# Designing a minibinder against a Streptomyces Immunity 7 family protein

An exposed β-sheet poses a chemical problem: a binder must cover its aromatic and aliphatic side chains without stranding the polar groups among them. Here the sheet belongs to an Immunity 7 family protein from an unclassified Streptomyces, and the binder is a helical protein of 63 residues. Every structure and binding outcome below comes from computational prediction, not from experiment.

Target sequence: MYEFHGWFGISEDPYEDDAQSLRSGVEELRARIGTVQWSSSCKVVLDVFNGLPVVTAAGQTNHKGYEAEQLDELVAYIARRFPGSWGLLHDRSDEGDLPNADNAFRVRVMRRGGESRSASIPSSRRAIR

Starting binder: QSEEEEEKKFFKALAQLFEYITSQGKSHEEIAKENPNLPDIFAKAIESEDFREGMKILADFLQ

Structure prediction before any mutation:
């Protein structure tokens, strides 16, 4: 079983966005999300909350495979195309194919488009030890 | 070393908040819609240059 939860705030610049450029980029990103054949147990959506474009991602699959690969590619794309973005992604697998061995959530953090070297720290399950 | 400890505390708090949010039985979109300033709170906390400041932002939200 593979499970993921993530929120990503979309920004082209860590300090200030050009509104027209960002609107165009958001439509590019929405189209890119739409090219992925997400399973019915997954939902990856770009929407706007209080003026902030946010990708929300959540899903559960029987095995870590296609959706996990597409999610990783999407995160990498966001980091490159939108270098002002922030994000938080929790994922876990029960097949021993993530860094943590105890079926715990791995915590991945995007800062300034993924350039933060301290952003990814594996976390344990709920009811943290 | 002190920064490393504060970083671990910050990411643990961030993970706990996210688990709290996701434990409500609602979709992420519904949660964000009902709490439209929540994405901005995450943004400010994550983009903080000082992990103590990031922690304060999260703590103020949780109260």
């Amino acid at each position: 079983m593979y499970e993921f939860h993530g929120w990503f705030g979309i920004s082209e610049d860590p300090y200030e966005d050009d509104a027209q450029s960002l609107r165009s980029g958001v439509e590019e990103l929405r189209a890119r999300i739409g090219t992925v054949q997400w399973s019915s147990s997954c939902k990856v959506v770009l929407d706007v909350f209080n003026g902030l474009p946010v990708v929300t991602a959540a899903g559960q699959t029987n095995h870590k495979g296609y959706e996990a690969e597409q999610l990783d590619e999407l995160v990498a794309y966001i980091a490159r195309r939108f270098p002002g973005s922030w994000g938080l992604l929790h994922d876990r697998s029960d097949e021993g194919d993530l860094p943590n061995a105890d079926n715990a959530f791995r915590v991945r953090v995007m800062r300034r488009g993924g350039e933060s070297r301290s952003a990814s720290i594996p976390s344990s399950r709920r009811a943290i030890r | 070393q002190s920064e490393e400890e504060e970083e671990k505390k910050f990411f643990k708090a961030l993970a706990q908040l996210f688990e709290y949010i996701t434990s409500q039985g609602k979709s992420h979109e519904e949660i964000a819609k009902e709490n439209p300033n929540l994405p901005d709170i995450f943004a400010k906390a994550i983009e903080s240059e000082d992990f103590r400041e990031g922690m304060k932002i999260l703590a103020d939200f949780l109260q």

Each mutant is built on the current lead, initially the starting binder, and compared with it. Replacements are always in the binder.

1. Phe11Leu/His28Pro. In helix 1, Phe11 rests on target Val109 and Ser118. In helix 2, His28 hydrogen-bonds to target His5 and Trp7 and also touches Thr56 and Ala58. This mutant should bind about as avidly as the current lead, which stays. Leu11 keeps only Val109, while Pro28 still packs on His5, Trp7 and Ala58 and bonds to Trp7 through its backbone. A new hydrogen bond from binder Glu19 to target Ser124 may help offset the losses.

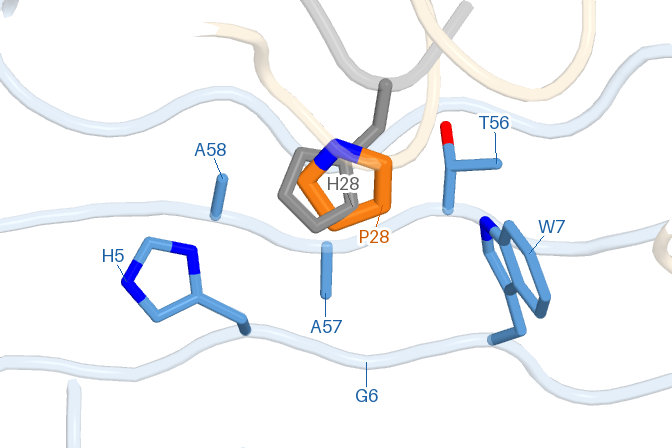
His28Pro beside target His5, Trp7, Thr56 and Ala58, with the old side chain gray, the new one orange and the target's residues blue. Here and below, any dashes link polar atoms that lie close in one sampled model; some don't hold up in repeat predictions, and the text doesn't count them.

2. Glu7Ser/Phe18Ser. Both lie in helix 1, where Glu7 grazes target Ile121 and Phe18 covers target His5, Gly6, Trp7, Leu88 and His90. The mutant shows greatly reduced predicted binding, and no reliable binding mode emerges. Serine probably leaves too much of the ring's space empty, though the two replacements are not separated.

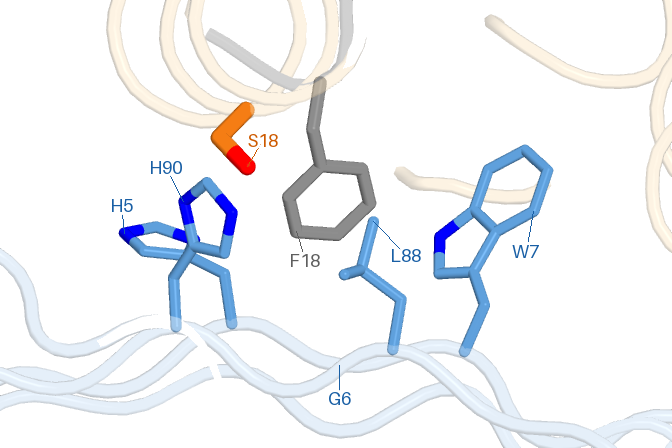
Phe18Ser, overlaid on the lead's pose, with target His5, Trp7, Leu88 and His90.

3. Glu29Lys/Leu38Glu. Glu29, in helix 2, forms a salt bridge with target Lys43, and Leu38, in helix 3, leans on target Trp7. This is predicted to be a much weaker binder, with no dependable placement. The salt bridge is forfeited, but pressing a carboxylate against the indole may be the greater cost.

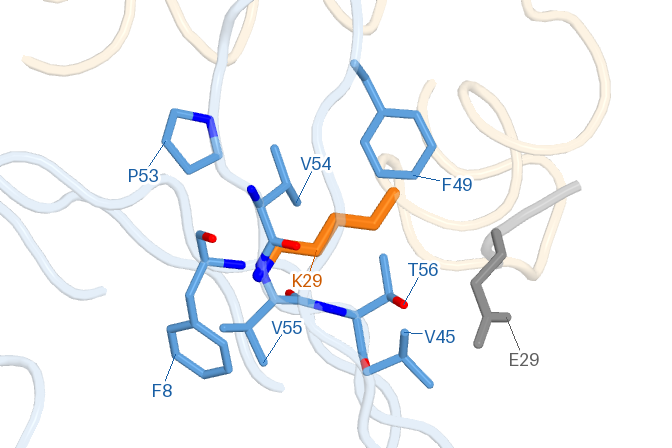
Glu29Lys, overlaid on the lead's pose, near target Val45, Phe49 and Thr56.

4. Glu19Gln/Pro39Glu. Glu19, in helix 1, brushes target Phe105, Ser124 and Arg125, while Pro39, in helix 3, nestles against target Trp7, Val54 and Trp86. The mutant is expected to lose much of its affinity, and its position is uncertain. Glu39 is the likelier cause, since a charge would have to shed water to enter this nonpolar patch.

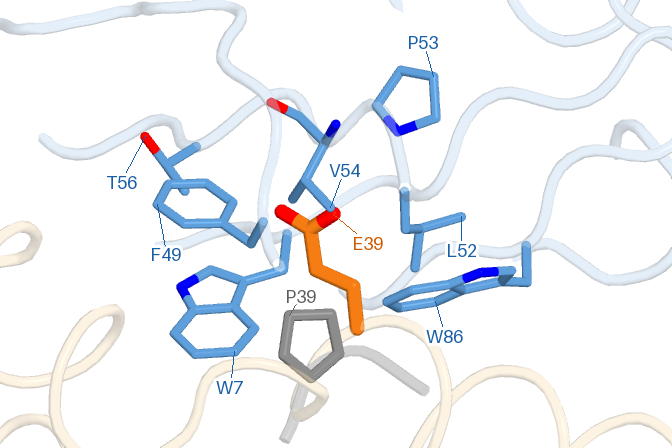
Pro39Glu, overlaid on the lead's pose, among target Trp7, Phe49, Val54 and Trp86.

5. Glu7Trp/Ser23Trp. Glu7 only skims target Ile121, and Ser23, also in helix 1, has no consistent partner. Per the model, the pair probably impairs recognition severely, leaving no trustworthy complex. The sparse original contacts do not explain why.

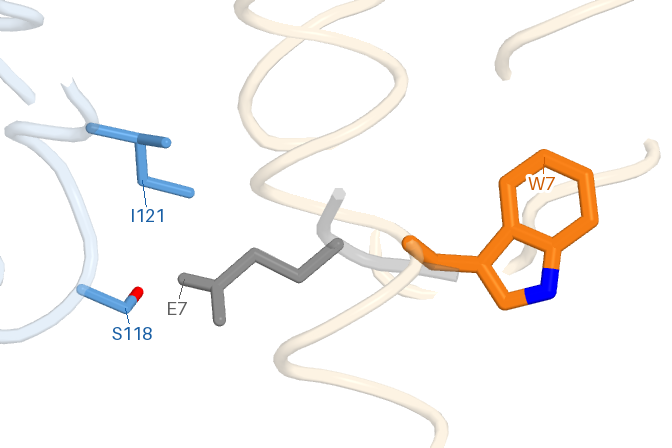
Glu7Trp, overlaid on the lead's pose, near target Ser118 and Ile121.

6. Phe18Tyr/Ile46Leu. Phe18 fills the space between target Trp7, Leu88 and His90. Ile46, in helix 3, packs against target Trp86, Val109 and Arg111. With these replacements, the modelled binder grips far worse and finds no convincing pose. Both look conservative, but an added hydroxyl or a shifted branch point may be enough to spoil a close fit.

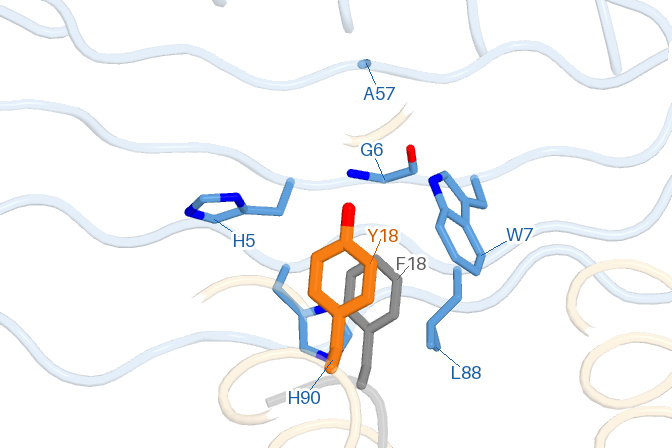
Phe18Tyr beside target His5, Trp7, Leu88 and His90.

7. Glu7Ile/Leu14Ala. Glu7 lies at the fringe, by target Ile121, whereas Leu14, in the same helix, meets target Leu88. The mutant should bind far less avidly, and cannot be placed with confidence. Alanine may be too short to reach Leu88. However, every mutant so far that alters binder Glu7 fares badly, so that residue could matter too.

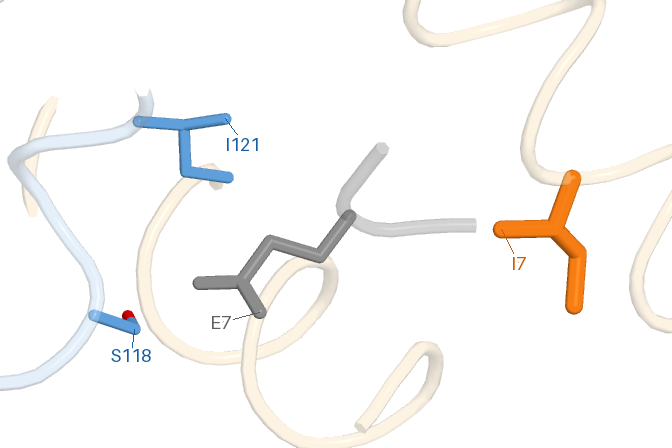
Glu7Ile, overlaid on the lead's pose, near target Ser118 and Ile121.

8. Ile46Tyr/Glu47Gln. Ile46 sits against target Trp86, Val109 and Arg111. Its neighbor Glu47 touches Trp86, makes a backbone hydrogen bond to Arg111 and forms a salt bridge with target Arg112. Predicted binding falls sharply, with no credible binding mode. Tyrosine may crowd the site, and neutral glutamine cannot keep the ion pair.

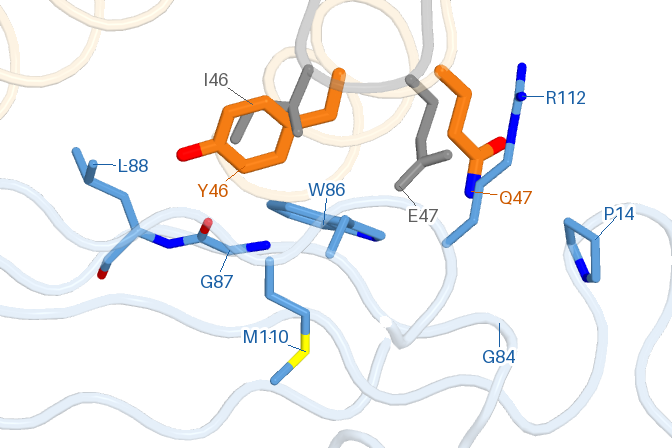
Ile46Tyr/Glu47Gln near target Trp86, Leu88 and Arg112.

9. Glu29Arg/Ala43Lys. Glu29 pairs with target Lys43, and Ala43, in helix 3, touches target Trp86. This mutant is predicted to be a stronger binder and becomes the current lead. Arg29 lies along target Val45 and forms a salt bridge with target Asp47. The binder's new Lys43 stays on Trp86, and its Pro39 gains target Phe49. Either replacement could contribute. Since this site can accommodate a positive charge at position 29, Leu38Glu looks more suspect in mutant 3.

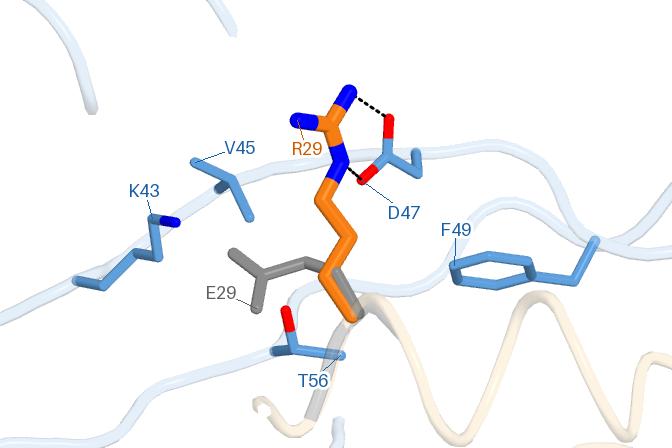
Glu29Arg with target Lys43, Val45 and Asp47.

10. Lys43Leu/Glu49Asp. Binder Lys43 rests on target Trp86, and Glu49, in the loop after helix 3, forms a salt bridge with target Arg111. The mutant is expected to lose a great deal of affinity and has no well-defined pose. Aspartate may fall short of the arginine, or branched leucine may fit the indole less well than alanine or lysine does.

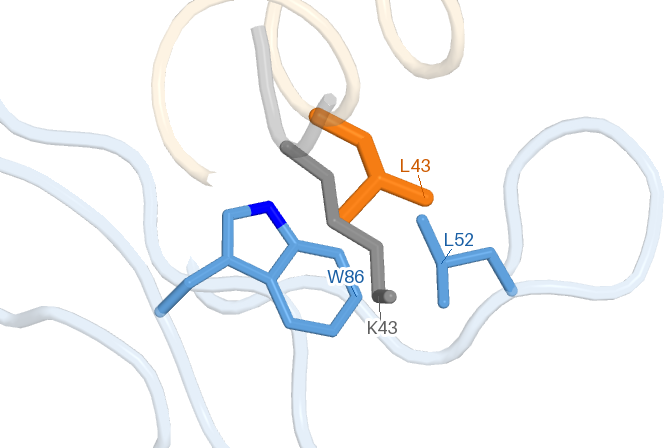
Lys43Leu beside target Leu52 and Trp86.

11. Ala15Asn/Asn37Ser. Ala15, in helix 1, touches target Ile121, and Asn37, in helix 3, hydrogen-bonds to target Asn50. Per the model, recognition probably remains about the same, so the lead is retained. Asn15 keeps Ile121, while Ser37 hardly reaches Asn50, suggesting that the hydrogen bond is dispensable. Binder Phe18 also trades target Gly6, Trp7 and Leu88 for Phe105.

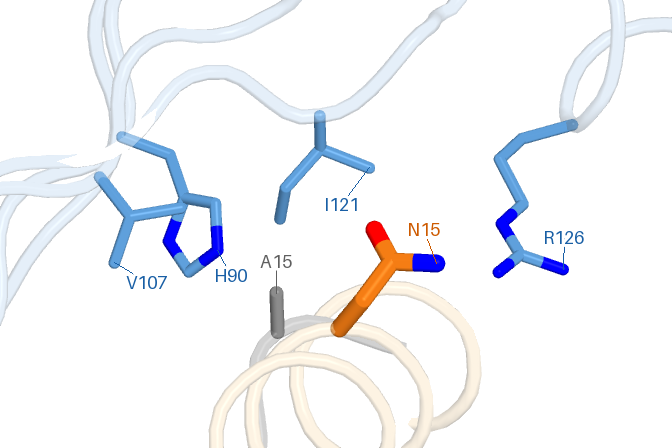
Ala15Asn near target His90, Val107 and Ile121.

12. Lys12Ala/Leu38Lys. Lys12, in helix 1, has only a glancing contact with target Ile121, while Leu38 packs against target Trp7. The modelled grip is far worse, and the complex is left unresolved. Mutants with either charge at position 38 now fare badly, which suggests a need for a nonpolar side chain, although neither replacement is tested alone.

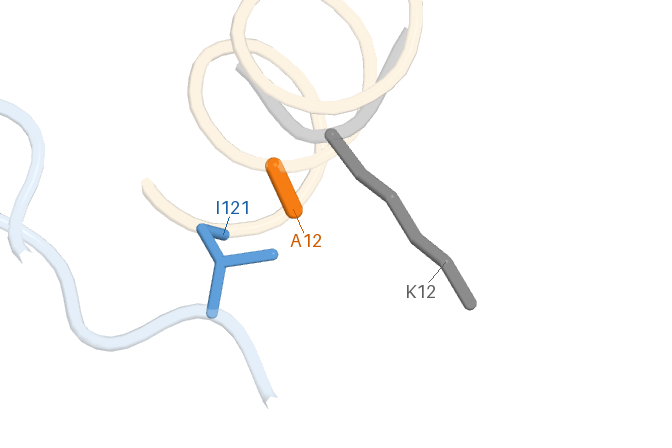
Lys12Ala beside target Ile121.

13. Arg29His/Ala32Arg. Arg29 contacts target Val45 and Asp47, and Ala32, a turn further along helix 2, tucks against target Trp7 and Phe49. This mutant should bind far less avidly, with no reliable placement. Shorter, mostly neutral histidine is unlikely to keep the salt bridge, and arginine probably overfills the space beside the two rings.

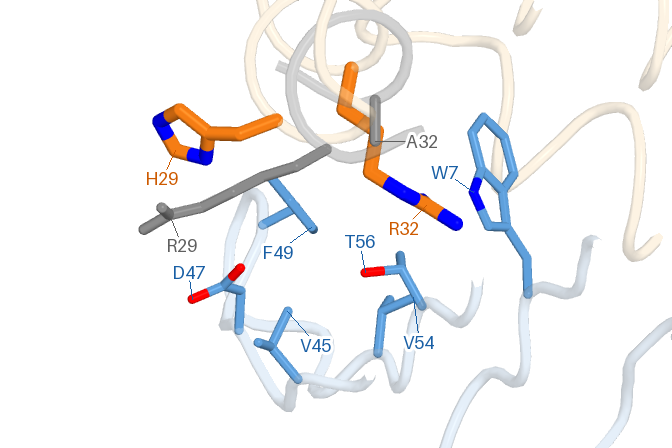
Arg29His/Ala32Arg with target Trp7, Val45, Asp47 and Phe49.

14. Ala15His/Phe18Met. Ala15 reaches only target Ile121, while Phe18 spans target His5, Gly6, Trp7, Leu88 and His90. The mutant shows greatly improved predicted binding and becomes the current lead. His15 hydrogen-bonds to target His90 and packs on it, Phe105, Val107 and Ile121. Met18 keeps the ring's partners except Gly6. Elsewhere, binder Ile21 gains Trp7 and Phe42 gains Leu88, although the hydrogen bonds from His28 to Trp7 and from Asn37 to target Asn50 disappear. Histidine plausibly fills unused space while flexible methionine lets the helix settle, but the credit belongs to the pair.

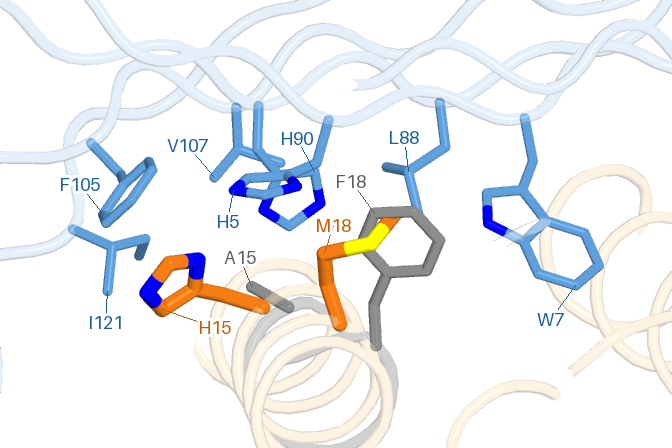
Ala15His/Phe18Met with target Trp7, Leu88, His90, Phe105 and Val107.

15. Lys12Gln/His28Pro. Lys12 grazes target Ile121. His28 hydrogen-bonds to target His5 and packs on it, Trp7, Thr56 and Ala58. This is predicted to be a weaker binder than the current lead. Gln12 packs on Ile121, and Pro28 keeps the histidine's neighbors but swaps the His5 bond for a backbone bond to Trp7. Binder His15, Arg29 and Ala32 lose packing on target His90, Asp47 and Trp7, respectively. Proline is tolerated in mutant 1, so its effect may depend on the surrounding sequence.

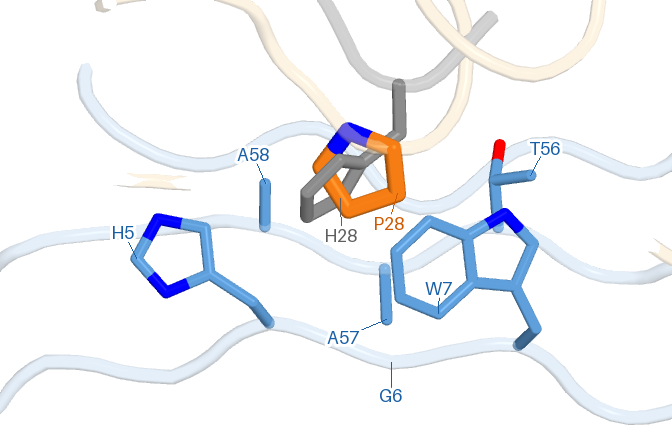
His28Pro beside target His5, Trp7, Thr56 and Ala58.

16. Arg29Phe/Glu47Ile. Arg29 pairs with target Asp47, while binder Glu47 now only brushes target Gly84, Trp86, Arg111 and Arg112. The mutant is expected to lose much of its affinity. Phe29 spreads over target Lys43, Val45, Asp47 and Phe49 but makes no salt bridge. Ile47 makes little contact, and binder Pro39 slips off Trp86. Broader packing probably cannot repay covering charged groups without a partner, though Ile47 may share the blame.

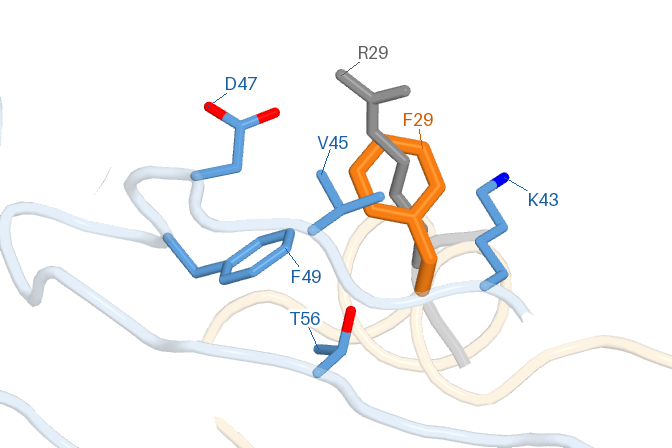
Arg29Phe with target Lys43, Val45, Asp47 and Phe49.

17. Thr22Val/Lys43Gln. Thr22, in helix 1, touches target His5, and binder Lys43 lies on target Trp86. Per the model, these replacements probably leave recognition intact, and the lead stays. Val22, similar in shape to threonine, keeps His5, while Gln43 both packs on and hydrogen-bonds to Trp86. Neither the hydroxyl nor the positive charge appears essential.

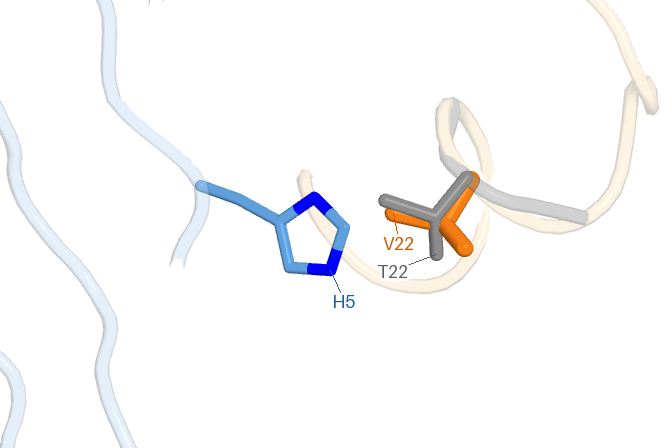
Thr22Val beside target His5.

18. His28Pro/Ala32Ser. His28 bonds to target His5 and packs on Trp7, Thr56 and Ala58, while Ala32 meets target Trp7 and Phe49. With this pair, the modelled binder grips far worse. Its pose shifts, and neither new residue holds a lasting contact. Binder Ile31 and Leu38 leave Trp7, and Arg29 loses its packing on target Asp47. Proline alongside a polar serine may unseat helix 2.

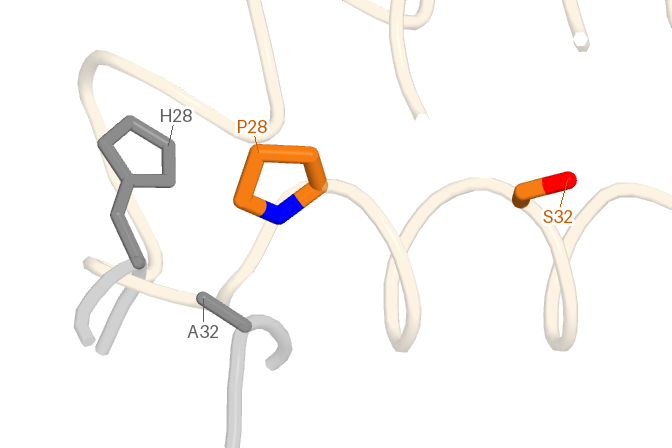
His28Pro/Ala32Ser, with the earlier binder overlaid on the new pose and no target residue near enough to draw.

The best design overall is mutant 14, which carries Ala15His/Phe18Met/Glu29Arg/Ala43Lys. It is predicted to bind far better than the starting binder, through a confidently modelled interface.

Final binder: QSEEEEEKKFFKALHQLMEYITSQGKSHREIAKENPNLPDIFKKAIESEDFREGMKILADFLQ

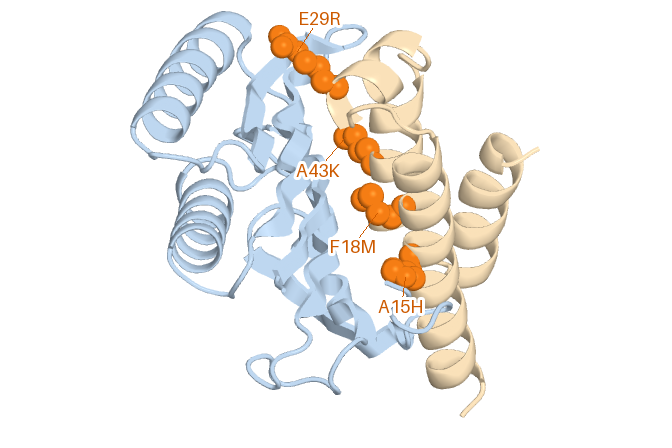
The final complex, with the target pale blue, the binder pale orange and the side chains that differ from the start as orange spheres.

What does this target want from a binder? The predictions favor a close nonpolar cover over target Trp7, Trp86 and Leu88, supplied by binder Leu14, Met18, Ile21, Ile31, Ala32, Leu38, Pro39, Phe42 and Ile46, with Phe11 extending it to target Val107 and Val109. Position 18 appears to need a sizeable hydrophobic side chain, position 32 a small one, and position 46 the shape of isoleucine.

Around this core, they favor polar residues with matching partners: binder His15 with target His90, His28 with target His5, Arg29 with target Asp47, and Glu7 with target Arg117. Binder positions 22, 37 and 43 allow some variation.

The predictions argue against charges at binder positions 38 and 39, serine or tyrosine at 18, bulk or polarity at 32, phenylalanine at 29 and, in the final design, proline at 28. Because every mutant carries two replacements, these single-position preferences remain inferences.